The target is an HTH arsR-type domain-containing protein from unclassified Candidatus Micrarchaeota.

Target sequence: MFHMVKLSELLGKKSTLLLLEYFTANPTKKSYLAKLANEIKLSKVSIINALRSLKNSKFLLEERIGRTTLYSLNNANPAARHLKILFSISRIMEYFEDFEGFSGEIYLYGSAARGENDEKSDIDILAIADKKGEIKPLLEKIEDEGLNILFLTQFEYSGLYRKDRALYERIEKDKIRLV

Starting minibinder: SEPAELLAYAFEVLEARARAIPDKTERERILRDLFFIAAFLAGLSPEDFEREHEPDPESLFRRALRRLRLRRRRR

Computed backbone of the complex, before any changes:
């Protein structure tokens, strides 16, 4: 039996998600309370308990330099890779949810599929569709320069093994089916 | 769609991928990590469940995903 969730819990969970999304997208950055509040568009009060919880649960590291407390992603925690992959998938699916009638396939591959991406990494996406006109409206909506979309027909993908073996093997090793 | 709903979908994708791993030790370790992350984000206390009961890991994970989706309102 579920019980009603308190407003403070809902606000805390939103802050937790936004903070983890920020740090998994910026896994080499260290940041402090006021800067984080500005980055995720929430007040310092609304995120301070989430930061404490994330530190205590070993998702974030806390470091004091002078009078400033810095937070960063705990990259030594195996959860960091899972979190990076989870948020990468979530980011991709935001663009593809509007095309439920899409008959093709969407895959994540590359460093983001391995949870090894950082701020400078592209997120590698393979789109396989035999009617390229079905995906064109979607591609025109994607203005995220961090997404690198390889668009192939099924025939072209099948032939990739001969044309570019290294790319084919990388995709097959890493790929995660999203659609 | 709400961020929590997209994240719940991402968890299901990774669960399916983990369940396909042949090595039992690796598979169980990855699933346990996913369960912990899901429960934490859903506001559940995995330690409380483990202390009182040995909850079925899949049942705990399903409850966590359901709770993440329940934040959704008409959108």
């Amino acid at each position: 039996m579920f019980h009603m969730v308190k407003l403070s819990e809902l606000l805390g969970k939103k802050s937790t998600l936004l903070l983890l999304e920020y740090f998994t997208a910026n896994p080499t950055k260290k940041s402090y309370l006021a800067k984080l509040a500005n980055e995720i568009k929430l007040s310092k009060v609304s995120i301070i308990n989430a930061l404490r919880s994330l530190k205590n649960s070993k998702f974030l590291l806390e470091e004091r330099i002078g009078r400033t407390t810095l937070y960063s992603l705990n990259n030594a925690n195996p959860a960091a890779r899972h979190l990076k992959i989870l948020f990468s998938i979530s980011r991709i699916m935001e663009y593809f949810e509007d095309f439920e009638g899409f008959s093709g396939e969407i895959y994540l591959y590359g460093s983001a599929a391995r949870g090894e991406n950082d701020e400078k990494s592209d997120i590698d996406i393979l789109a396989i569709a035999d009617k390229k006109g079905e995906i064109k409206p979607l591609l025109e909506k994607i203005e995220d320069e961090g997404l690198n979309i390889l668009f192939l027909t099924q025939f072209e993908y099948s032939g990739l093994y001969r044309k570019d073996r290294a790319l084919y093997e990388r995709i097959e090793k890493d790929k995660i089916r999203l659609v | 769609s709400e961020p929590a709903e997209l994240l719940a979908y991402a968890f299901e994708v990774l669960e399916a991928r983990a369940r396909a791993i042949p090595d039992k030790t690796e598979r169980e370790r990855i699933l346990r990590d996913l369960f912990f992350i899901a429960a934490f984000l859903a506001g559940l206390s995995p330690e409380d469940f483990e202390r009182e009961h040995e909850p079925d890991p899949e049942s705990l994970f399903r409850r966590a995903l359901r709770r993440l989706r329940l934040r959704r309102r008409r959108r």

All complexes here are computer models, and the binding outcomes drawn from them are predictions, not measurements.

## Mutant 1

The template, meaning the best design so far, is initially the starting binder. Phe40Leu, Leu41Glu and Arg71His replace residues that touch the target: Phe40 at Thr16, Ser53, Leu54, Ser57 and Phe59, Leu41 at Leu17, and Arg71 at Lys13. The predicted effect is strongly negative, so the template stays. No reliable pose emerges. Losing the ring and putting a charge beside a leucine could both contribute.

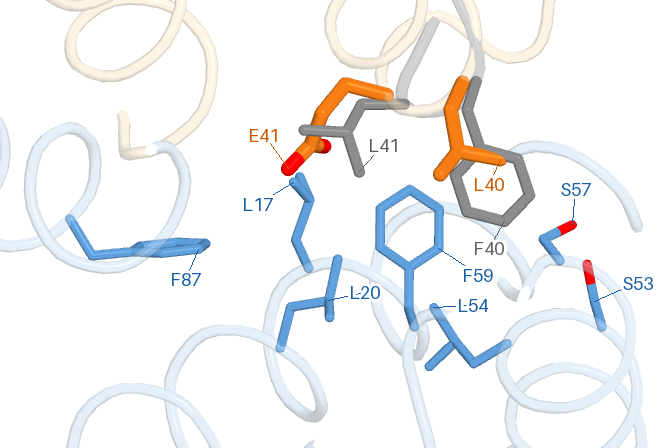
Phe40Leu and Leu41Glu overlaid on the template's pose near target Leu17, Leu54 and Phe59, with old side chains gray, new ones orange and target residues blue. Throughout, dashed lines are the polar contacts of just the one model drawn; the discussion ignores those that don't recur across predictions.

## Mutant 2

Phe40Met and Leu41Met put flexible, nonpolar chains at the same two sites on binder helix 2. The pair has a negative predicted effect and is dropped. The binder shifts, with Met41 touching target Leu17 and Phe87, and Met40 only Leu20. Methionine probably cannot reproduce the ring's broad contact.

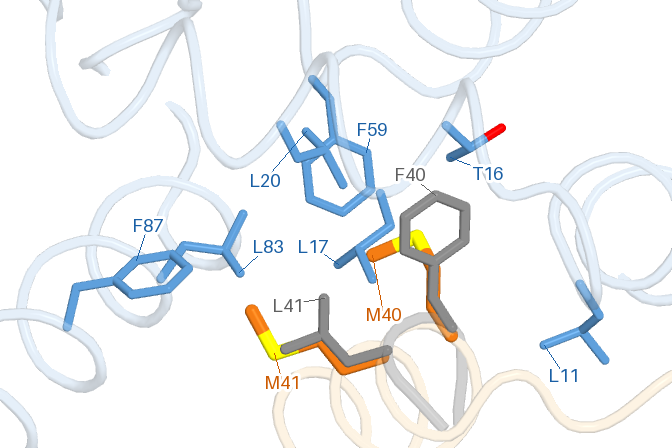
Phe40Met and Leu41Met near target Leu17, Leu20 and Phe87, with the old binder overlaid on the new pose.

## Mutant 3

Ser1His replaces a hydrogen-bond partner of target Glu97, while Ala10Asn and Phe11Lys alter helix 1 residues resting on target Leu86 and, for Ala10, Ile89. The prediction is sharply negative, and the template stands. The model finds no dependable pose, plausibly because polar groups now face a hydrophobic surface.

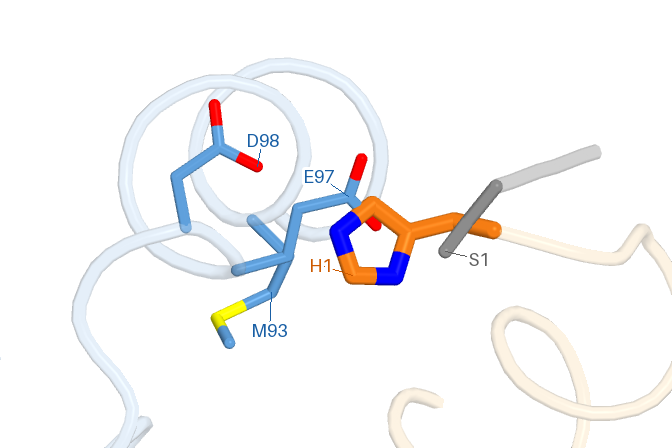
Ser1His overlaid on the template's pose near target Met93, Glu97 and Asp98.

## Mutant 4

Ala10Leu enlarges the residue against target Leu86 and Ile89, Asp33Tyr changes a neighbor of target His82, and Arg66Ile alters a helix 3 residue without lasting target contact. This set is discarded, its predicted effect being strongly negative. Placement is uncertain. Crowding at position 10 or 33 is possible, but neither replacement is isolated.

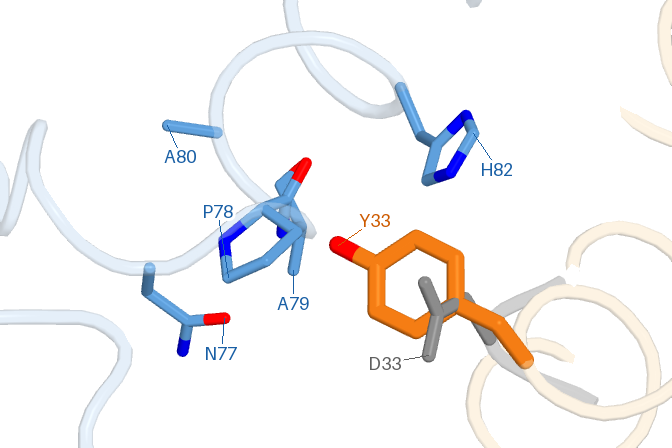
Asp33Tyr overlaid on the template's pose near target Pro78, Ala79 and His82.

## Mutant 5

Phe36Trp, Phe40His and Leu41Phe rework helix 2, where both phenylalanines touch target Phe59 and Leu41 meets target Leu17. Again the predicted effect is strongly negative, and the template is retained. With no trustworthy pose, a more polar ring at 40 and extra bulk around it are only suspected causes.

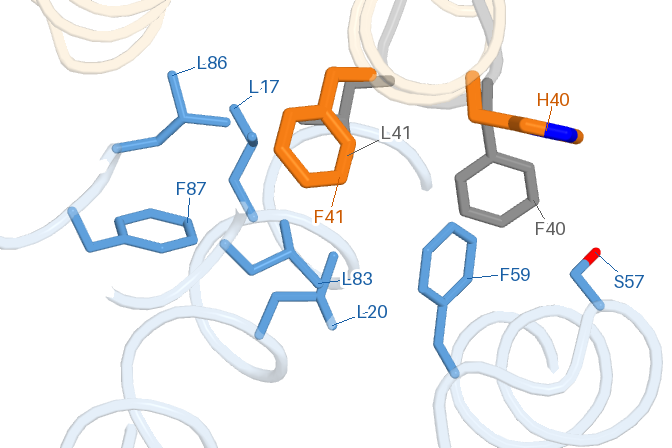
Phe40His and Leu41Phe overlaid on the template's pose near target Leu17, Phe59 and Phe87.

## Mutant 6

Tyr9Phe removes the hydroxyl from a residue that touches target Met93 and hydrogen-bonds to the target's Leu178 backbone. Leu14Ala shortens a contact with target Ile85, Leu86 and Ile89. The predicted effect is neutral, and neither is kept. In a shifted pose, Phe9 lies against target Ile89 and Met93, and Ala14 grazes Leu86. A new hydrogen bond from binder Arg17 to the target's Ala113 backbone may offset the losses.

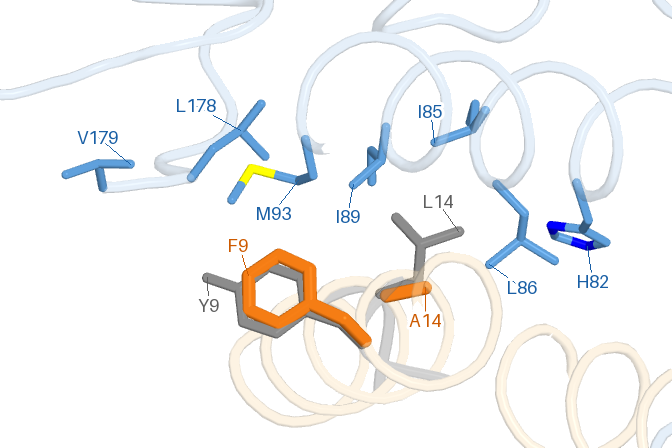
Tyr9Phe and Leu14Ala near target Leu86, Ile89, Met93 and Leu178.

## Mutant 7

Leu14Tyr puts a ring at that same site, joined by Asp33Asn beside target His82 and Arg71Thr beside target Lys13. Predicted binding is essentially unchanged, as is the template. Tyr14 hydrogen-bonds to target His82 and touches Ile85 and Leu86, Asn33 stays against His82, and Thr71 brushes target Leu10. Position 14 seems to have room for a ring.

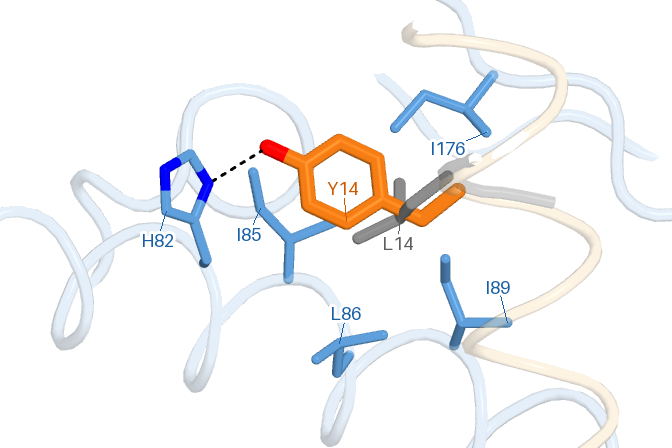
Leu14Tyr near target His82, Ile85 and Leu86.

## Mutant 8

Leu7Met, Leu14Phe and Arg17His run along helix 1, where Leu7 meets target Leu86 and Phe87, Leu14 lies over Ile85, Leu86 and Ile89, and Arg17 touches Ile176. The predicted effect is neutral, so none is adopted. All those contacts survive, while Met7 adds target Leu17 and Phe14 adds His82 and Ile176. The extra reach may add little where leucines already fit.

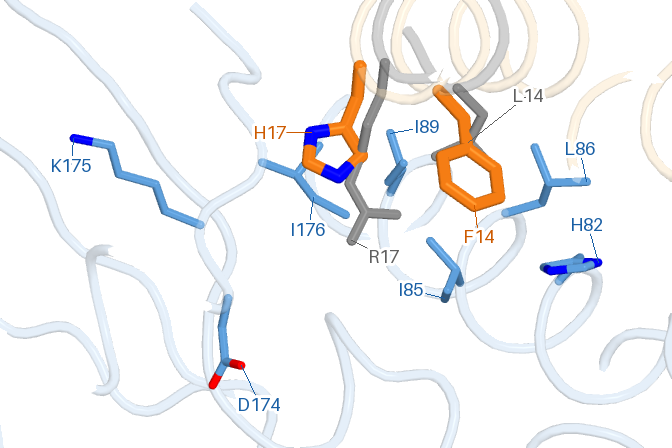
Leu14Phe and Arg17His near target His82, Ile85 and Ile176.

## Mutant 9

Ala4Val changes a helix 1 residue with no lasting target contact, Arg17His the one against target Ile176, and Phe36Glu one against target Phe59. The predicted effect is positive, and this mutant becomes the template. Val4 grazes target Leu17, His17 keeps Ile176, and Glu36 has no consistent partner. Binder Val13, Asp33 and Leu34 gain packing on target Leu178, a hydrogen bond to His82 and packing on Leu86, respectively, though some contacts with target Ile89 and His82 disappear. These contacts do not clearly explain the gain, and no single replacement can take credit.

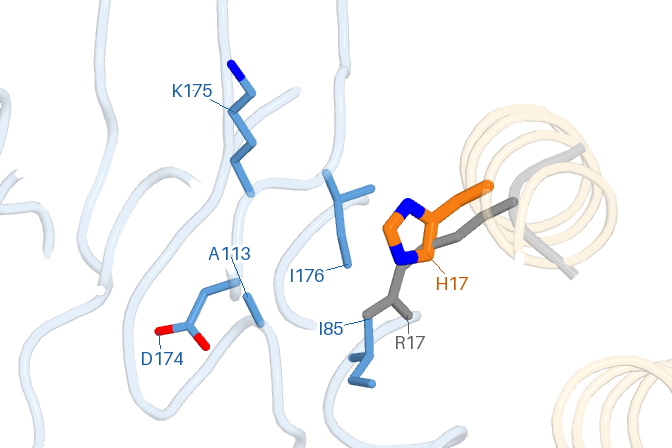
Arg17His near target Ile85, Lys175 and Ile176.

## Mutant 10

Phe11Leu shrinks a contact with target Leu86, and Phe40Tyr adds a hydroxyl to the ring among target Thr16, Ser53, Leu54, Ser57 and Phe59. The pair is rejected on a strongly negative prediction. Leu11 still reaches Leu86, but the pose moves and Tyr40 retains only Ser57 and Phe59. The hydroxyl may not fit there, although Phe11Leu could share the blame.

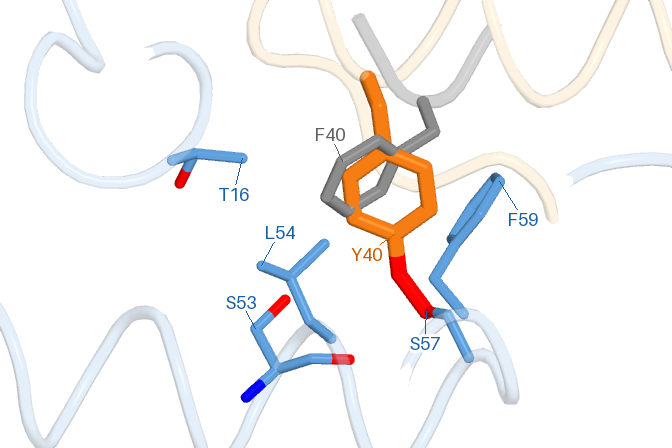
Phe40Tyr near target Thr16, Leu54, Ser57 and Phe59.

## Mutant 11

Glu2Arg and Pro3Leu alter the start of helix 1, where Glu2 has no regular partner and Pro3 just reaches target Ser90. With a positive predicted effect, this mutant takes over as the template. Arg2 forms a salt bridge with target Glu97 and a hydrogen bond to the Glu94 backbone, and Leu3 rests on target Leu17. Complementary charge and added nonpolar contact may both help, despite binder Ser1 losing its backbone hydrogen bond with Glu97.

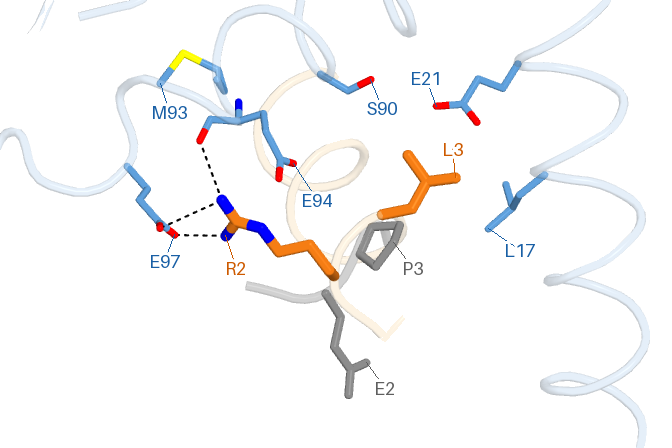
Glu2Arg and Pro3Leu near target Leu17, Glu94 and Glu97.

## Mutant 12

Leu6Phe enlarges a contact with target Ser90, Met93 and Glu94. Asp33Pro replaces a residue touching target Pro78 and Ala79 and hydrogen-bonding to His82, and Arg67Tyr one now without a stable partner. The prediction shows no net change, and the template holds. Phe6 adds target Glu97 and Tyr67 meets target Glu9 and Lys13, while Pro33 keeps Pro78 and His82. Lost hydrogen bonds at binder positions 2 and 33 may cancel the new packing.

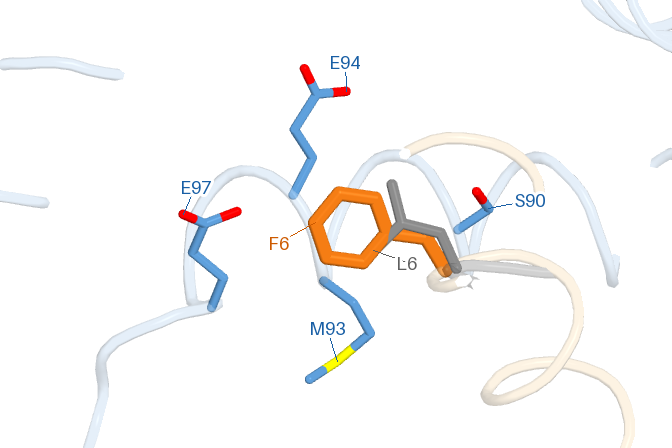
Leu6Phe near target Ser90, Met93, Glu94 and Glu97.

## Mutant 13

Phe11Leu, Asp33Ala and Phe40Val trim the residues at target Leu86, His82 and the patch around Leu54, respectively. Their predicted effect is negative, and they are set aside. The binder repositions, leaving Leu11 on target Leu86, Ala33 on Ala79 alone and Val40 on Phe59 alone. Valine is probably too short to fill the ring's site, and alanine cannot supply the side-chain hydrogen bond.

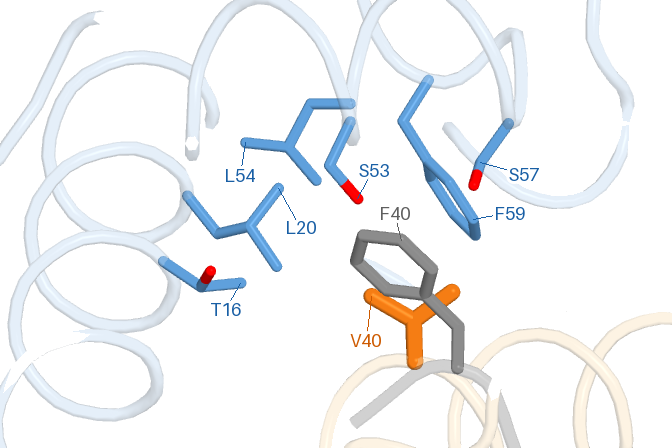
Phe40Val near target Thr16, Leu54 and Phe59.

## Mutant 14

Val4Met lengthens a residue skimming target Leu17, and Ser59Thr changes a helix 3 residue with no persistent target contact. The predicted effect is neutral, leaving the template in place. Met4 meets Leu17 more fully, Thr59 finds no partner, and binder Tyr9 loses its packing on target Leu178, perhaps an even trade.

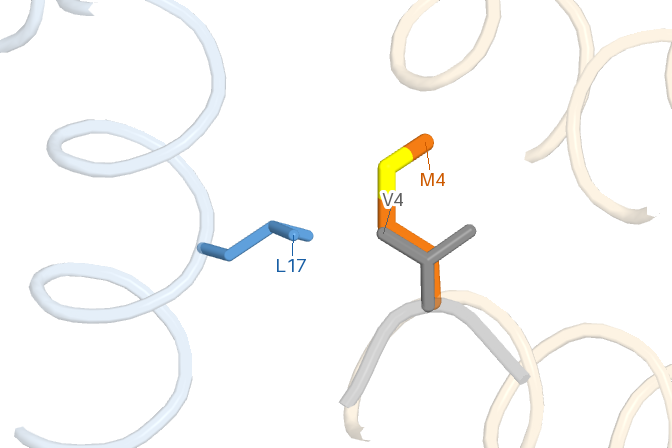
Val4Met beside target Leu17.

## Mutant 15

Tyr9Lys removes the ring that rests on target Met93 and Leu178 and hydrogen-bonds to the latter's backbone. Phe11Leu accompanies it at target Leu86. The prediction comes out negative, so neither carries forward. Leu11 keeps its contact, but Lys9 only brushes target Met93 and Glu97. Since phenylalanine at 9 was tolerated in mutant 6, the missing ring may matter more than the missing hydrogen bond.

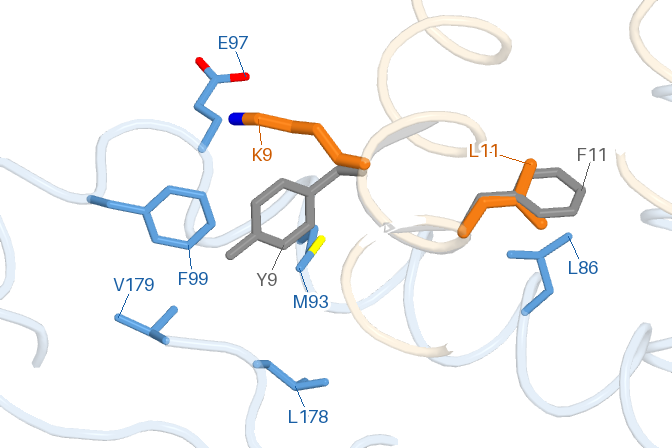
Tyr9Lys and Phe11Leu near target Leu86, Met93 and Leu178.

## Mutant 16

Ile37Val shortens a helix 2 residue nestled among target Phe59, Ala79, His82, Leu83 and Leu86. Leu68Phe alters a helix 3 residue lacking steady target contact. The template is kept, as the predicted effect is negative. The pose changes, Val37 holds only Ala79 and Leu83, and binder Asp33 loses its hydrogen bond to His82. An underfilled site at 37 likely outweighs Phe68's new contact with target Leu10.

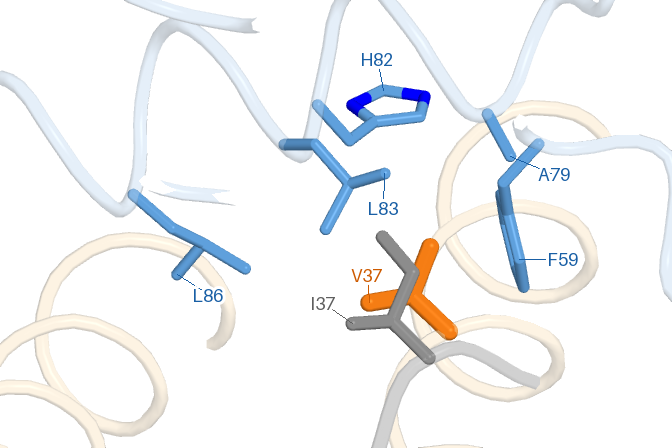
Ile37Val near target Phe59, Ala79, His82, Leu83 and Leu86.

## Mutant 17

Arg2Asn removes the charge from the partner of target Glu94 and Glu97, and Leu14Phe enlarges the residue on target Ile85 and Leu86. The predicted effect is negative, and both are dropped. In a shifted pose, Asn2 has no lasting contact, while Phe14 adds target His82 and Ile176. Phe14 was tolerated in mutant 8, so losing the arginine is the likelier cause.

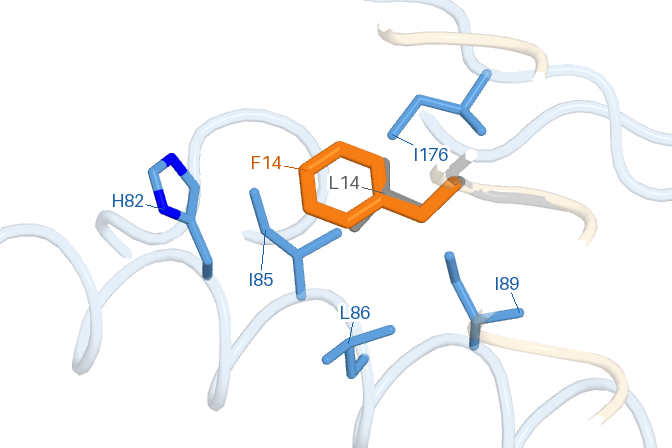
Leu14Phe near target His82, Ile85, Leu86 and Ile176.

## The resulting design

Mutant 11 is the best overall, carrying Glu2Arg, Pro3Leu, Ala4Val, Arg17His and Phe36Glu. Its interface is modeled with confidence, and it is predicted to bind better than the starting design.

Final sequence: SRLVELLAYAFEVLEAHARAIPDKTERERILRDLFEIAAFLAGLSPEDFEREHEPDPESLFRRALRRLRLRRRRR

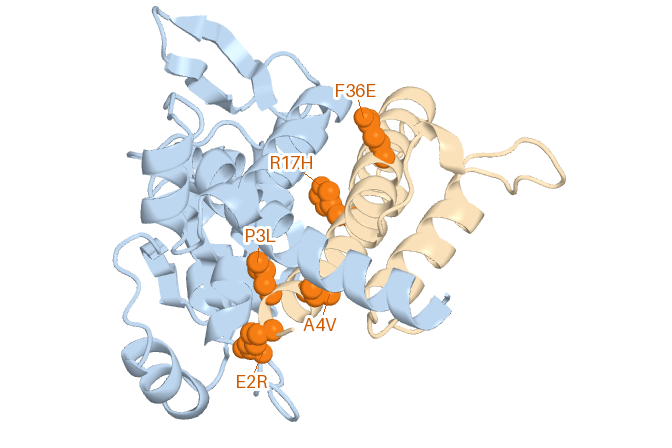
The final complex, with the target pale blue, the binder pale orange and side chains differing from the start as orange spheres.

## What the target wants

The predictions favor two binder helices covering the target's largely hydrophobic surface around Leu86. On helix 1, they favor nonpolar residues at 3, 6, 7 and 11, a small alanine at 10, and an aromatic ring at 9 against target Met93 and Leu178. Arginine at 2 suits target Glu97. Position 14 is permissive, with alanine, tyrosine and phenylalanine all appearing in neutral mutants.

On helix 2, they favor Ile37 and Phe40 on either side of target Phe59, with Leu41 against target Leu17. Every mutant replacing Phe40 does worse, though each has other replacements too, as do all those carrying Phe11Leu. Asp33 hydrogen-bonds to target His82 but appears replaceable, and position 36 need not be aromatic.

The predictions argue against shrinking Ile37, exchanging Phe40 even for tyrosine, enlarging Ala10, removing the charge at 2, or placing charged side chains at 9, 11 or 41. These cautions are all inferred from combined replacements.